# Side-chain swaps in an antibody Fv against the NURF301 bromodomain

The target was the bromodomain of nucleosome-remodeling factor subunit NURF301 from Drosophila melanogaster.

Target sequence: KLTSNDVEELKNLIKQMQLHKSAWPFMEPVDPKEAPDYYKVIKEPMDLKRMEIKLESNTYTKLSEFIGDMTKIFDNCRYYNPKESSFYKCAEALESYFVQKIKNF

Starting Fv, with VH and VL each numbered sequentially: VH: QVQLVQSGAEVKKPGASVKVSCKASGYTSTRYLINWMRQAPGQGLEWMGWIAVKYGPTTYADKFQGRVTFTLDTSISTAYMELSRLRSDDTAVYYCAREGLYTNYLDYWGQGTLVTVSS VL: DVVMTQSPLSLPVTLGQPASISCRSSQSLLGITGKNFLHWYLQKPGQSPQLLIYLASNRFSGVPDRFSGSGSGTDFTLKISRVEAEDVGVYYCMQSYSDPYTFGQGTKLEIK

All structures and effects on binding were computed with a model, and none was measured.

## Round 1: VH Arg31→Lys and VL Phe37→Leu

In the starting design, the first incumbent, VH Arg31 formed a salt bridge with target Glu28 and a hydrogen bond to the backbone of target Pro29. VL Phe37 rested against target Pro82. Swapping them for lysine and leucine, respectively, was predicted to weaken binding greatly, and neither swap was kept.

The variant could not be placed reliably on the target. Lysine has fewer hydrogen-bond donors than arginine, and leucine lacks a flat ring to lay against proline, so either change could have been responsible.

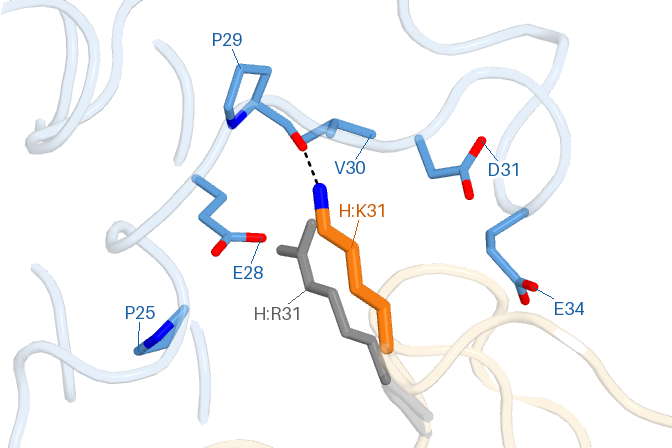
VH Arg31→Lys near target Glu28, Pro29 and Glu34, with the old side chain gray, the new one orange and target residues blue. The close-ups each come from a single predicted structure, whose polar contacts are dashed; some don't hold up in repeat predictions, and the text doesn't count them.

## Round 2: VH Pro57→Ile

VH Pro57, in CDR-H2, lay against target Trp24. In the isoleucine variant, the binder's predicted hold on the target was much weaker, so proline stayed.

No dependable binding geometry emerged. Since both residues are nonpolar, the difference may have lain in proline's compact ring or its restraint of the backbone.

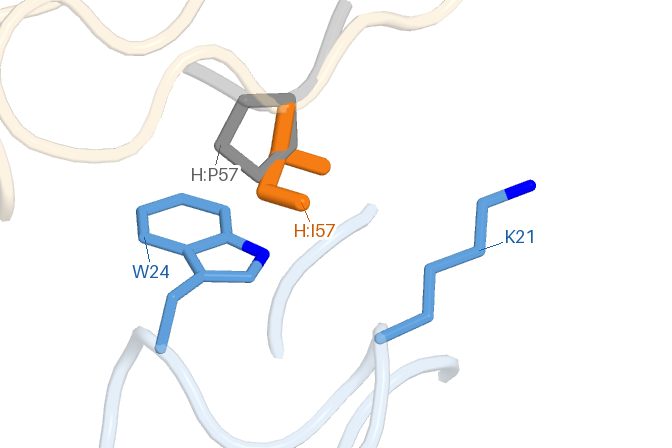
VH Pro57→Ile beside target Lys21 and Trp24.

## Round 3: VH Tyr102→Asp

VH Tyr102, in CDR-H3, hydrogen-bonded to the backbone of target Pro25 and contacted target Val30 and Phe87. The binder with aspartate here was expected to bind far less avidly than the incumbent and was set aside.

Its position on the target was uncertain. A short, charged side chain probably could neither fill the ring's space nor repay the cost of shedding water among nonpolar neighbors.

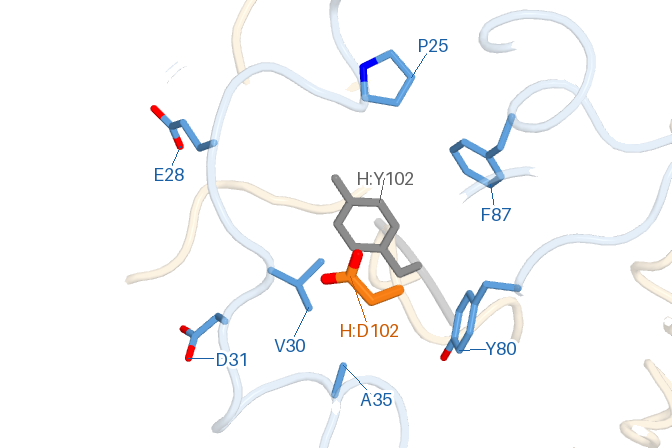
VH Tyr102→Asp among target Pro25, Val30, Tyr80 and Phe87.

## Round 4: VL Tyr97→Arg

VL Tyr97, in CDR-L3, leaned on target Pro82 and Glu84 and shared a backbone hydrogen bond with target Ser85. With arginine in its place, computed target engagement fell sharply, and the incumbent stood.

The model gave no trustworthy complex. A flexible, charged chain was plausibly a poor substitute for an aromatic face against this target loop, even with a glutamate nearby.

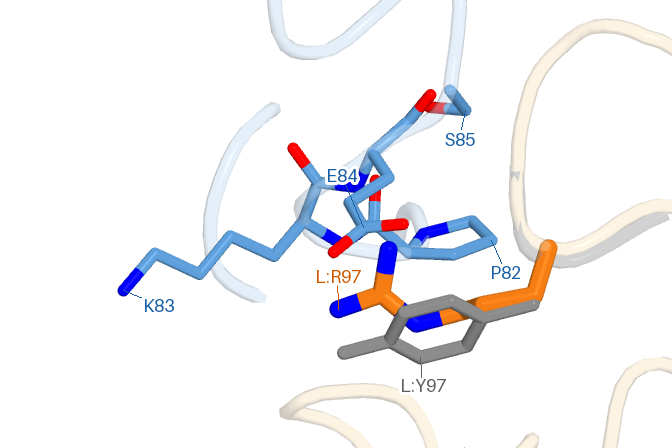
VL Tyr97→Arg, overlaid on the incumbent's pose, near target Pro82, Glu84 and Ser85.

## Round 5: VL Phe37→Tyr and VL Tyr97→Phe

These swaps added a hydroxyl to VL Phe37 and removed one from VL Tyr97, both of which touched target Pro82. Together they had essentially no effect on predicted binding and were not adopted.

Both rings still met target Pro82. VL Tyr37 gained a hydrogen bond to the backbone of target Tyr80, while VL Phe97 lacked the earlier contacts with target Glu84 and Ser85. Gain and loss may have canceled, or both may have been small.

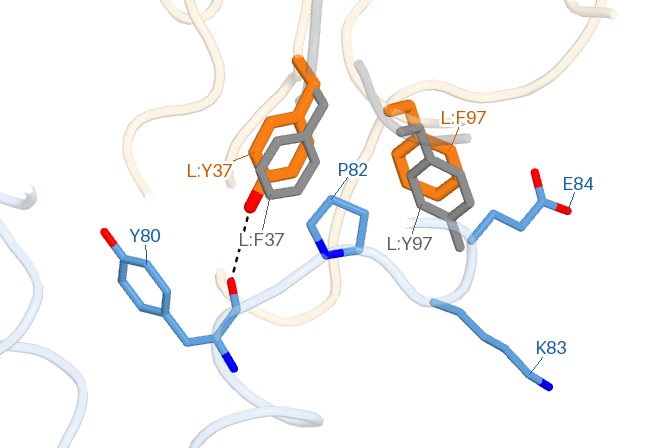
VL Phe37→Tyr and VL Tyr97→Phe around target Tyr80, Pro82 and Glu84.

## Round 6: VH Tyr102→Leu

Leucine replaced the VH Tyr102 side chain that reached target Pro25, Val30 and Phe87. In this variant, the modeled hold on the target was far weaker, and tyrosine was retained.

The new contacts could not be assigned with confidence. Taken with the aspartate result, this suggested that nonpolar character was insufficient, and that the site needed tyrosine's ring, reach or hydroxyl.

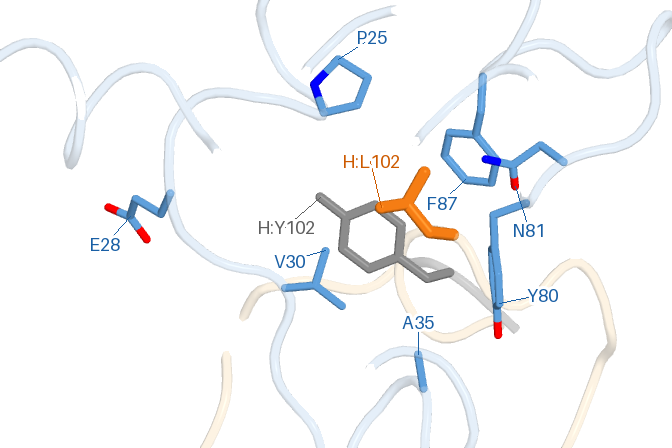
VH Tyr102→Leu among target Pro25, Val30, Asn81 and Phe87.

## Round 7: VL Tyr97→Met and VL Asp99→Thr

VL Tyr97 lay along target Pro82 and Glu84, while VL Asp99 hydrogen-bonded to target Ser86 and, backbone to backbone, to target Glu84. With methionine and threonine at these respective positions, the binder was expected to bind much less avidly than the incumbent. The pair was dropped.

No convincing bound arrangement was found. Loss of the ring at VL position 97 was a plausible cause, as in round 4, although this round could not separate the swaps.

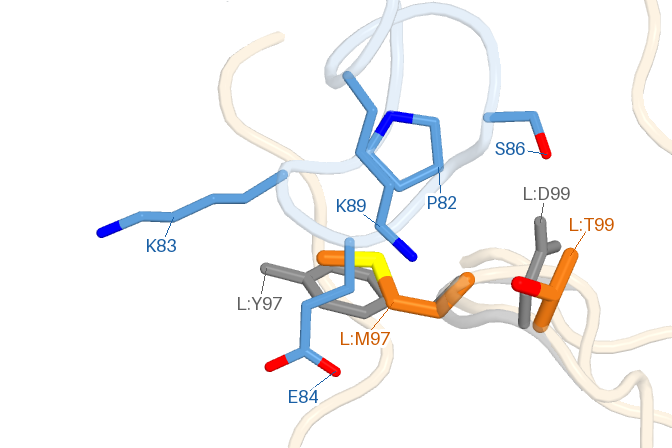
VL Tyr97→Met and VL Asp99→Thr, overlaid on the incumbent's pose, near target Pro82, Glu84 and Ser86.

## Round 8: VL Thr33→Met

VL Thr33, in CDR-L1, sat against Val41 and Tyr79, both in target helices. Methionine greatly reduced predicted engagement relative to the incumbent and was rejected.

The modeled complex was too uncertain to interpret. The longer side chain may have crowded a helical surface with little room to yield.

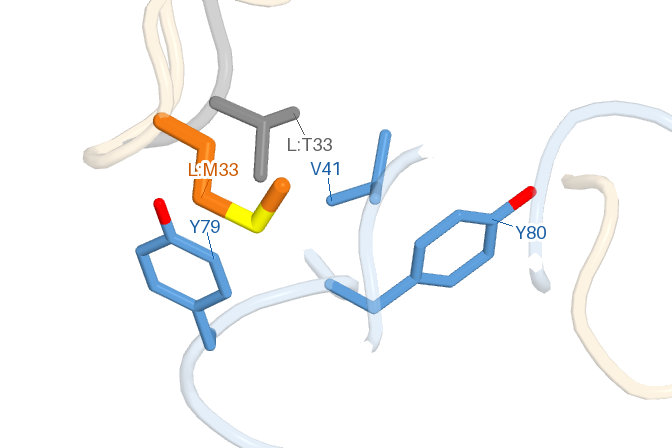
VL Thr33→Met beside target Val41, Tyr79 and Tyr80.

## Round 9: VH Gly100→Leu and VL Phe37→Tyr

VH Gly100 had no consistent target contact, and VL Phe37 touched target Pro82. Swapping them for leucine and tyrosine, respectively, improved predicted binding greatly, and this variant became the incumbent.

VH Leu100 reached target Glu34, and VL Tyr37 again bonded to the backbone of target Tyr80. VH Tyr102 gained contact with target Tyr80 and Asn81, while VH Arg31 exchanged its bond to target Pro29 for a salt bridge with target Glu34. Leucine may have steadied CDR-H3, but neither swap was tested alone, so the gain belonged to the pair.

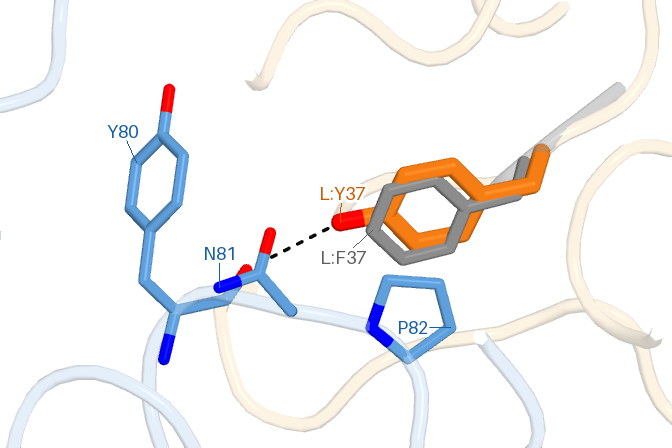
VL Phe37→Tyr beside target Tyr80, Asn81 and Pro82.

## Round 10: VH Tyr102→Gly and VL Lys35→Arg

VH Tyr102 now touched target Pro25, Val30, Tyr80, Asn81 and Phe87. VL Lys35 made a salt bridge with target Asp37 and a hydrogen bond to target Tyr80. With glycine replacing the tyrosine and arginine the lysine, the predicted hold was far weaker, and the incumbent remained.

The model settled on no reliable placement. Arginine preserved the charge whereas glycine removed a whole side chain, making glycine the likelier, though unproven, cause.

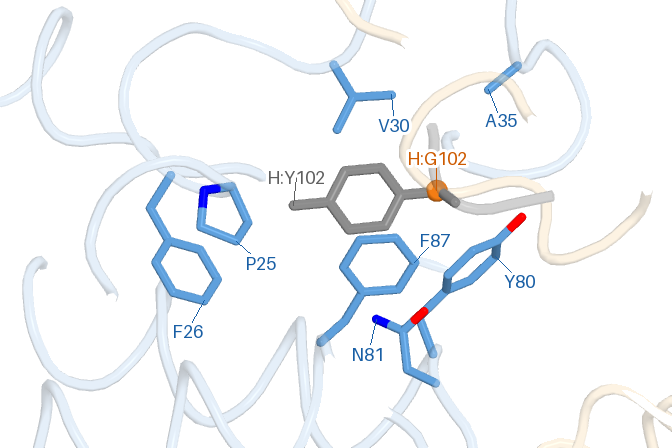
VH Tyr102→Gly among target Pro25, Val30, Tyr80 and Phe87.

## Round 11: VH Leu33→Ile and VL Ser98→Arg

VH Leu33 contacted target Trp24, and VL Ser98 hydrogen-bonded to target Glu84. The binder carrying isoleucine and arginine in their places was expected to bind far less avidly than the incumbent and was discarded.

VH Ile33 touched target Trp24 and Phe87, and VL Arg98 formed a salt bridge with target Glu84, but VL Asp99 lost its backbone bond to that glutamate. Arginine may have displaced CDR-L3, though the contacts did not explain so large a decline.

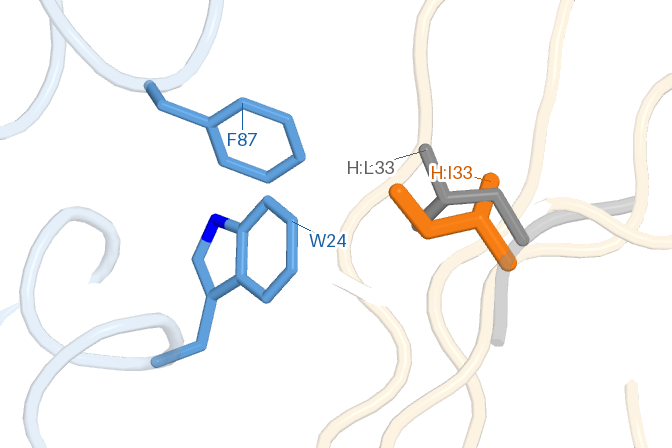
VH Leu33→Ile beside target Trp24 and Phe87.

## Round 12: VH Thr103→Arg

VH Thr103 only grazed target Glu34. Arginine improved computed engagement relative to the incumbent and was carried forward.

VH Arg103 hydrogen-bonded to the backbone of target Lys33 and Glu34 and lay against target Pro36. Its length and hydrogen-bond donors probably suited this loop's carbonyls, outweighing the contacts lost by VH Leu100 with target Glu34 and by VH Tyr102 with target Pro25 and Asn81.

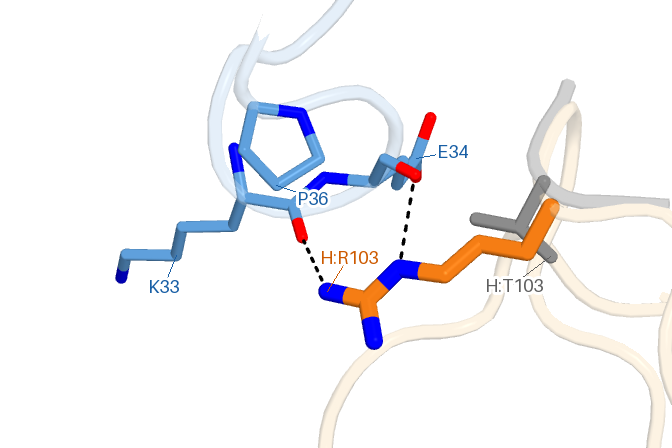
VH Thr103→Arg near target Lys33, Glu34 and Pro36.

## Round 13: VH Thr59→His and VL Ser96→Tyr

VH Thr59 lightly brushed target Ser86, as VL Ser96 did target Pro82. Swapping them for histidine and tyrosine, respectively, weakened predicted binding, so neither was kept.

Both larger residues remained marginal contacts. Elsewhere, gains included a hydrogen bond from VH Trp50 to target Ser86, while VH Tyr102 lost its bond to target Pro25. These mixed changes offered no clear explanation.

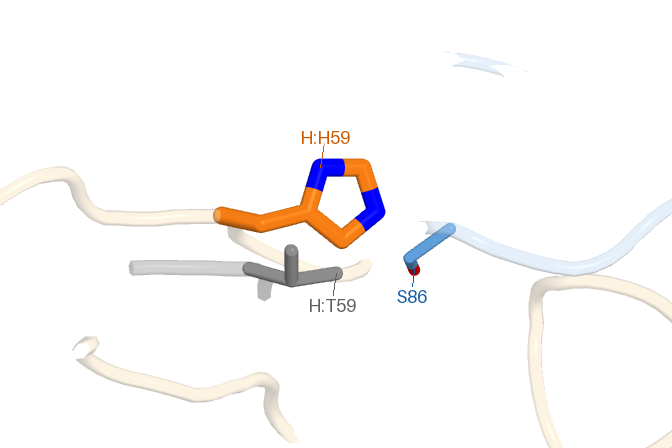
VH Thr59→His beside target Ser86.

## Round 14: VH Ala52→Glu

VH Ala52, in CDR-H2, abutted target Trp24. In the glutamate variant, the predicted hold on the target was stronger, making it the new incumbent.

VH Glu52 still touched target Trp24 and formed no salt bridge with the target. VH Arg31 gained a bond to that tryptophan's backbone and lost its salt bridge with target Glu34, while VH Leu33 lost contact with the tryptophan. The benefit may therefore have been indirect, through repositioned neighbors.

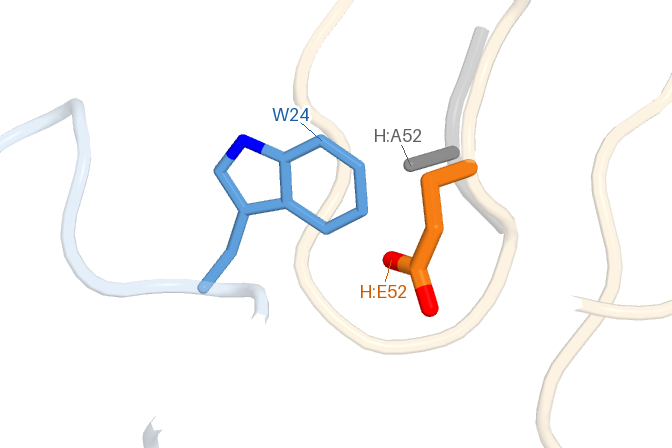
VH Ala52→Glu beside target Trp24.

## Round 15: VH Leu101→Gln and VH Asn104→Tyr

VH Leu101 rested on target Phe87, and VH Asn104 scarcely reached target Pro82. With glutamine and tyrosine in their places, the binder was expected to bind more avidly than the incumbent, which it replaced.

VH Gln101 kept the contact with target Phe87. VH Tyr104 spread across target Asn81, Pro82, Ser85 and Phe87, hydrogen-bonding to the asparagine and serine. Among other shifts, the VH Thr30 backbone bonded to target Glu34, and VH Tyr102 lost its bond to target Pro25. The new tyrosine plausibly suited this partly polar patch, but its contribution was not isolated.

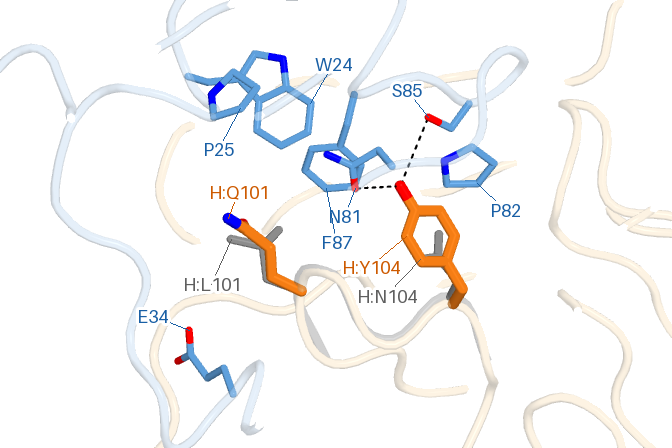
VH Leu101→Gln and VH Asn104→Tyr near target Asn81, Pro82, Ser85 and Phe87.

## Round 16: VL Asp99→Thr

VL Asp99 still bonded to target Ser86 and the backbone of target Glu84. With threonine there, computed engagement was comparable to that of the incumbent, which was retained.

VL Thr99 merely skimmed target Glu84, Ser86 and Lys89, while VH Arg103 regained packing against target Glu34. The aspartate's bonds thus seemed dispensable here. This pointed toward VL Tyr97→Met as the liability in round 7, although the background differed.

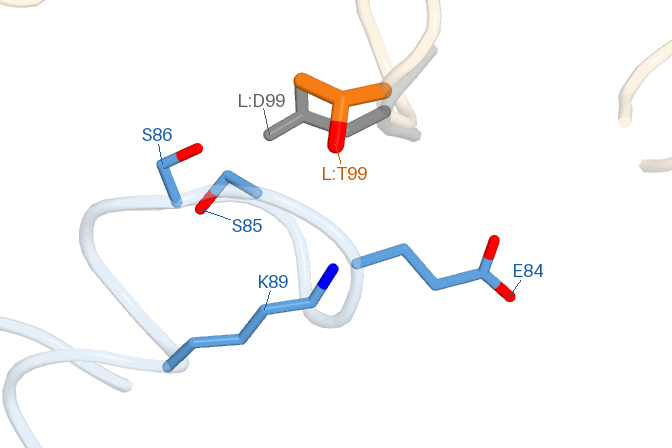
VL Asp99→Thr near target Glu84, Ser86 and Lys89.

## The resulting design and the target's preferences

The best design came from round 15 and was predicted to bind far better than the start. It carried VH Ala52→Glu, Gly100→Leu, Leu101→Gln, Thr103→Arg and Asn104→Tyr, together with VL Phe37→Tyr.

Final sequences: VH: QVQLVQSGAEVKKPGASVKVSCKASGYTSTRYLINWMRQAPGQGLEWMGWIEVKYGPTTYADKFQGRVTFTLDTSISTAYMELSRLRSDDTAVYYCARELQYRYYLDYWGQGTLVTVSS VL: DVVMTQSPLSLPVTLGQPASISCRSSQSLLGITGKNYLHWYLQKPGQSPQLLIYLASNRFSGVPDRFSGSGSGTDFTLKISRVEAEDVGVYYCMQSYSDPYTFGQGTKLEIK

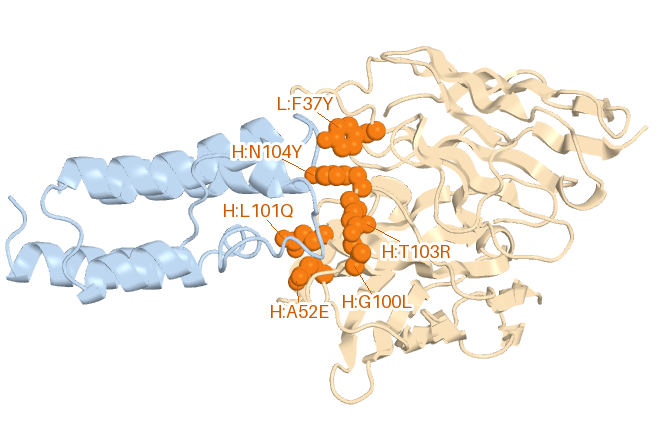
The whole final complex, with the target pale blue, the binder pale orange and side chains that differ from the start as orange spheres.

The predictions favored aromatic rings around the target stretch from Tyr80 to Phe87: tyrosine at VH 102, tyrosine at VH 104 alongside VH Gln101, and rings at VL 37 and 97 against target Pro82. Target Trp24 was enclosed by VH Trp50, Glu52, Tyr55 and Pro57. The favored design met target Glu28 with VH Arg31 and Lys54, target Asp37 with VL Lys35, and target Glu84 with the neutral, polar VL Gln27 and Ser98. At VH 103, the predictions preferred a long hydrogen-bond donor able to reach the target backbone.

They disfavored smaller, nonaromatic residues at VH 102, isoleucine for VH Pro57, methionine for the compact VL Thr33, and loss of the ring at VL 97. Paired swaps also gave reason for caution over arginine at VL 98, despite its salt bridge, and over added bulk at VH 59 and VL 96, where larger side chains still hardly met the target.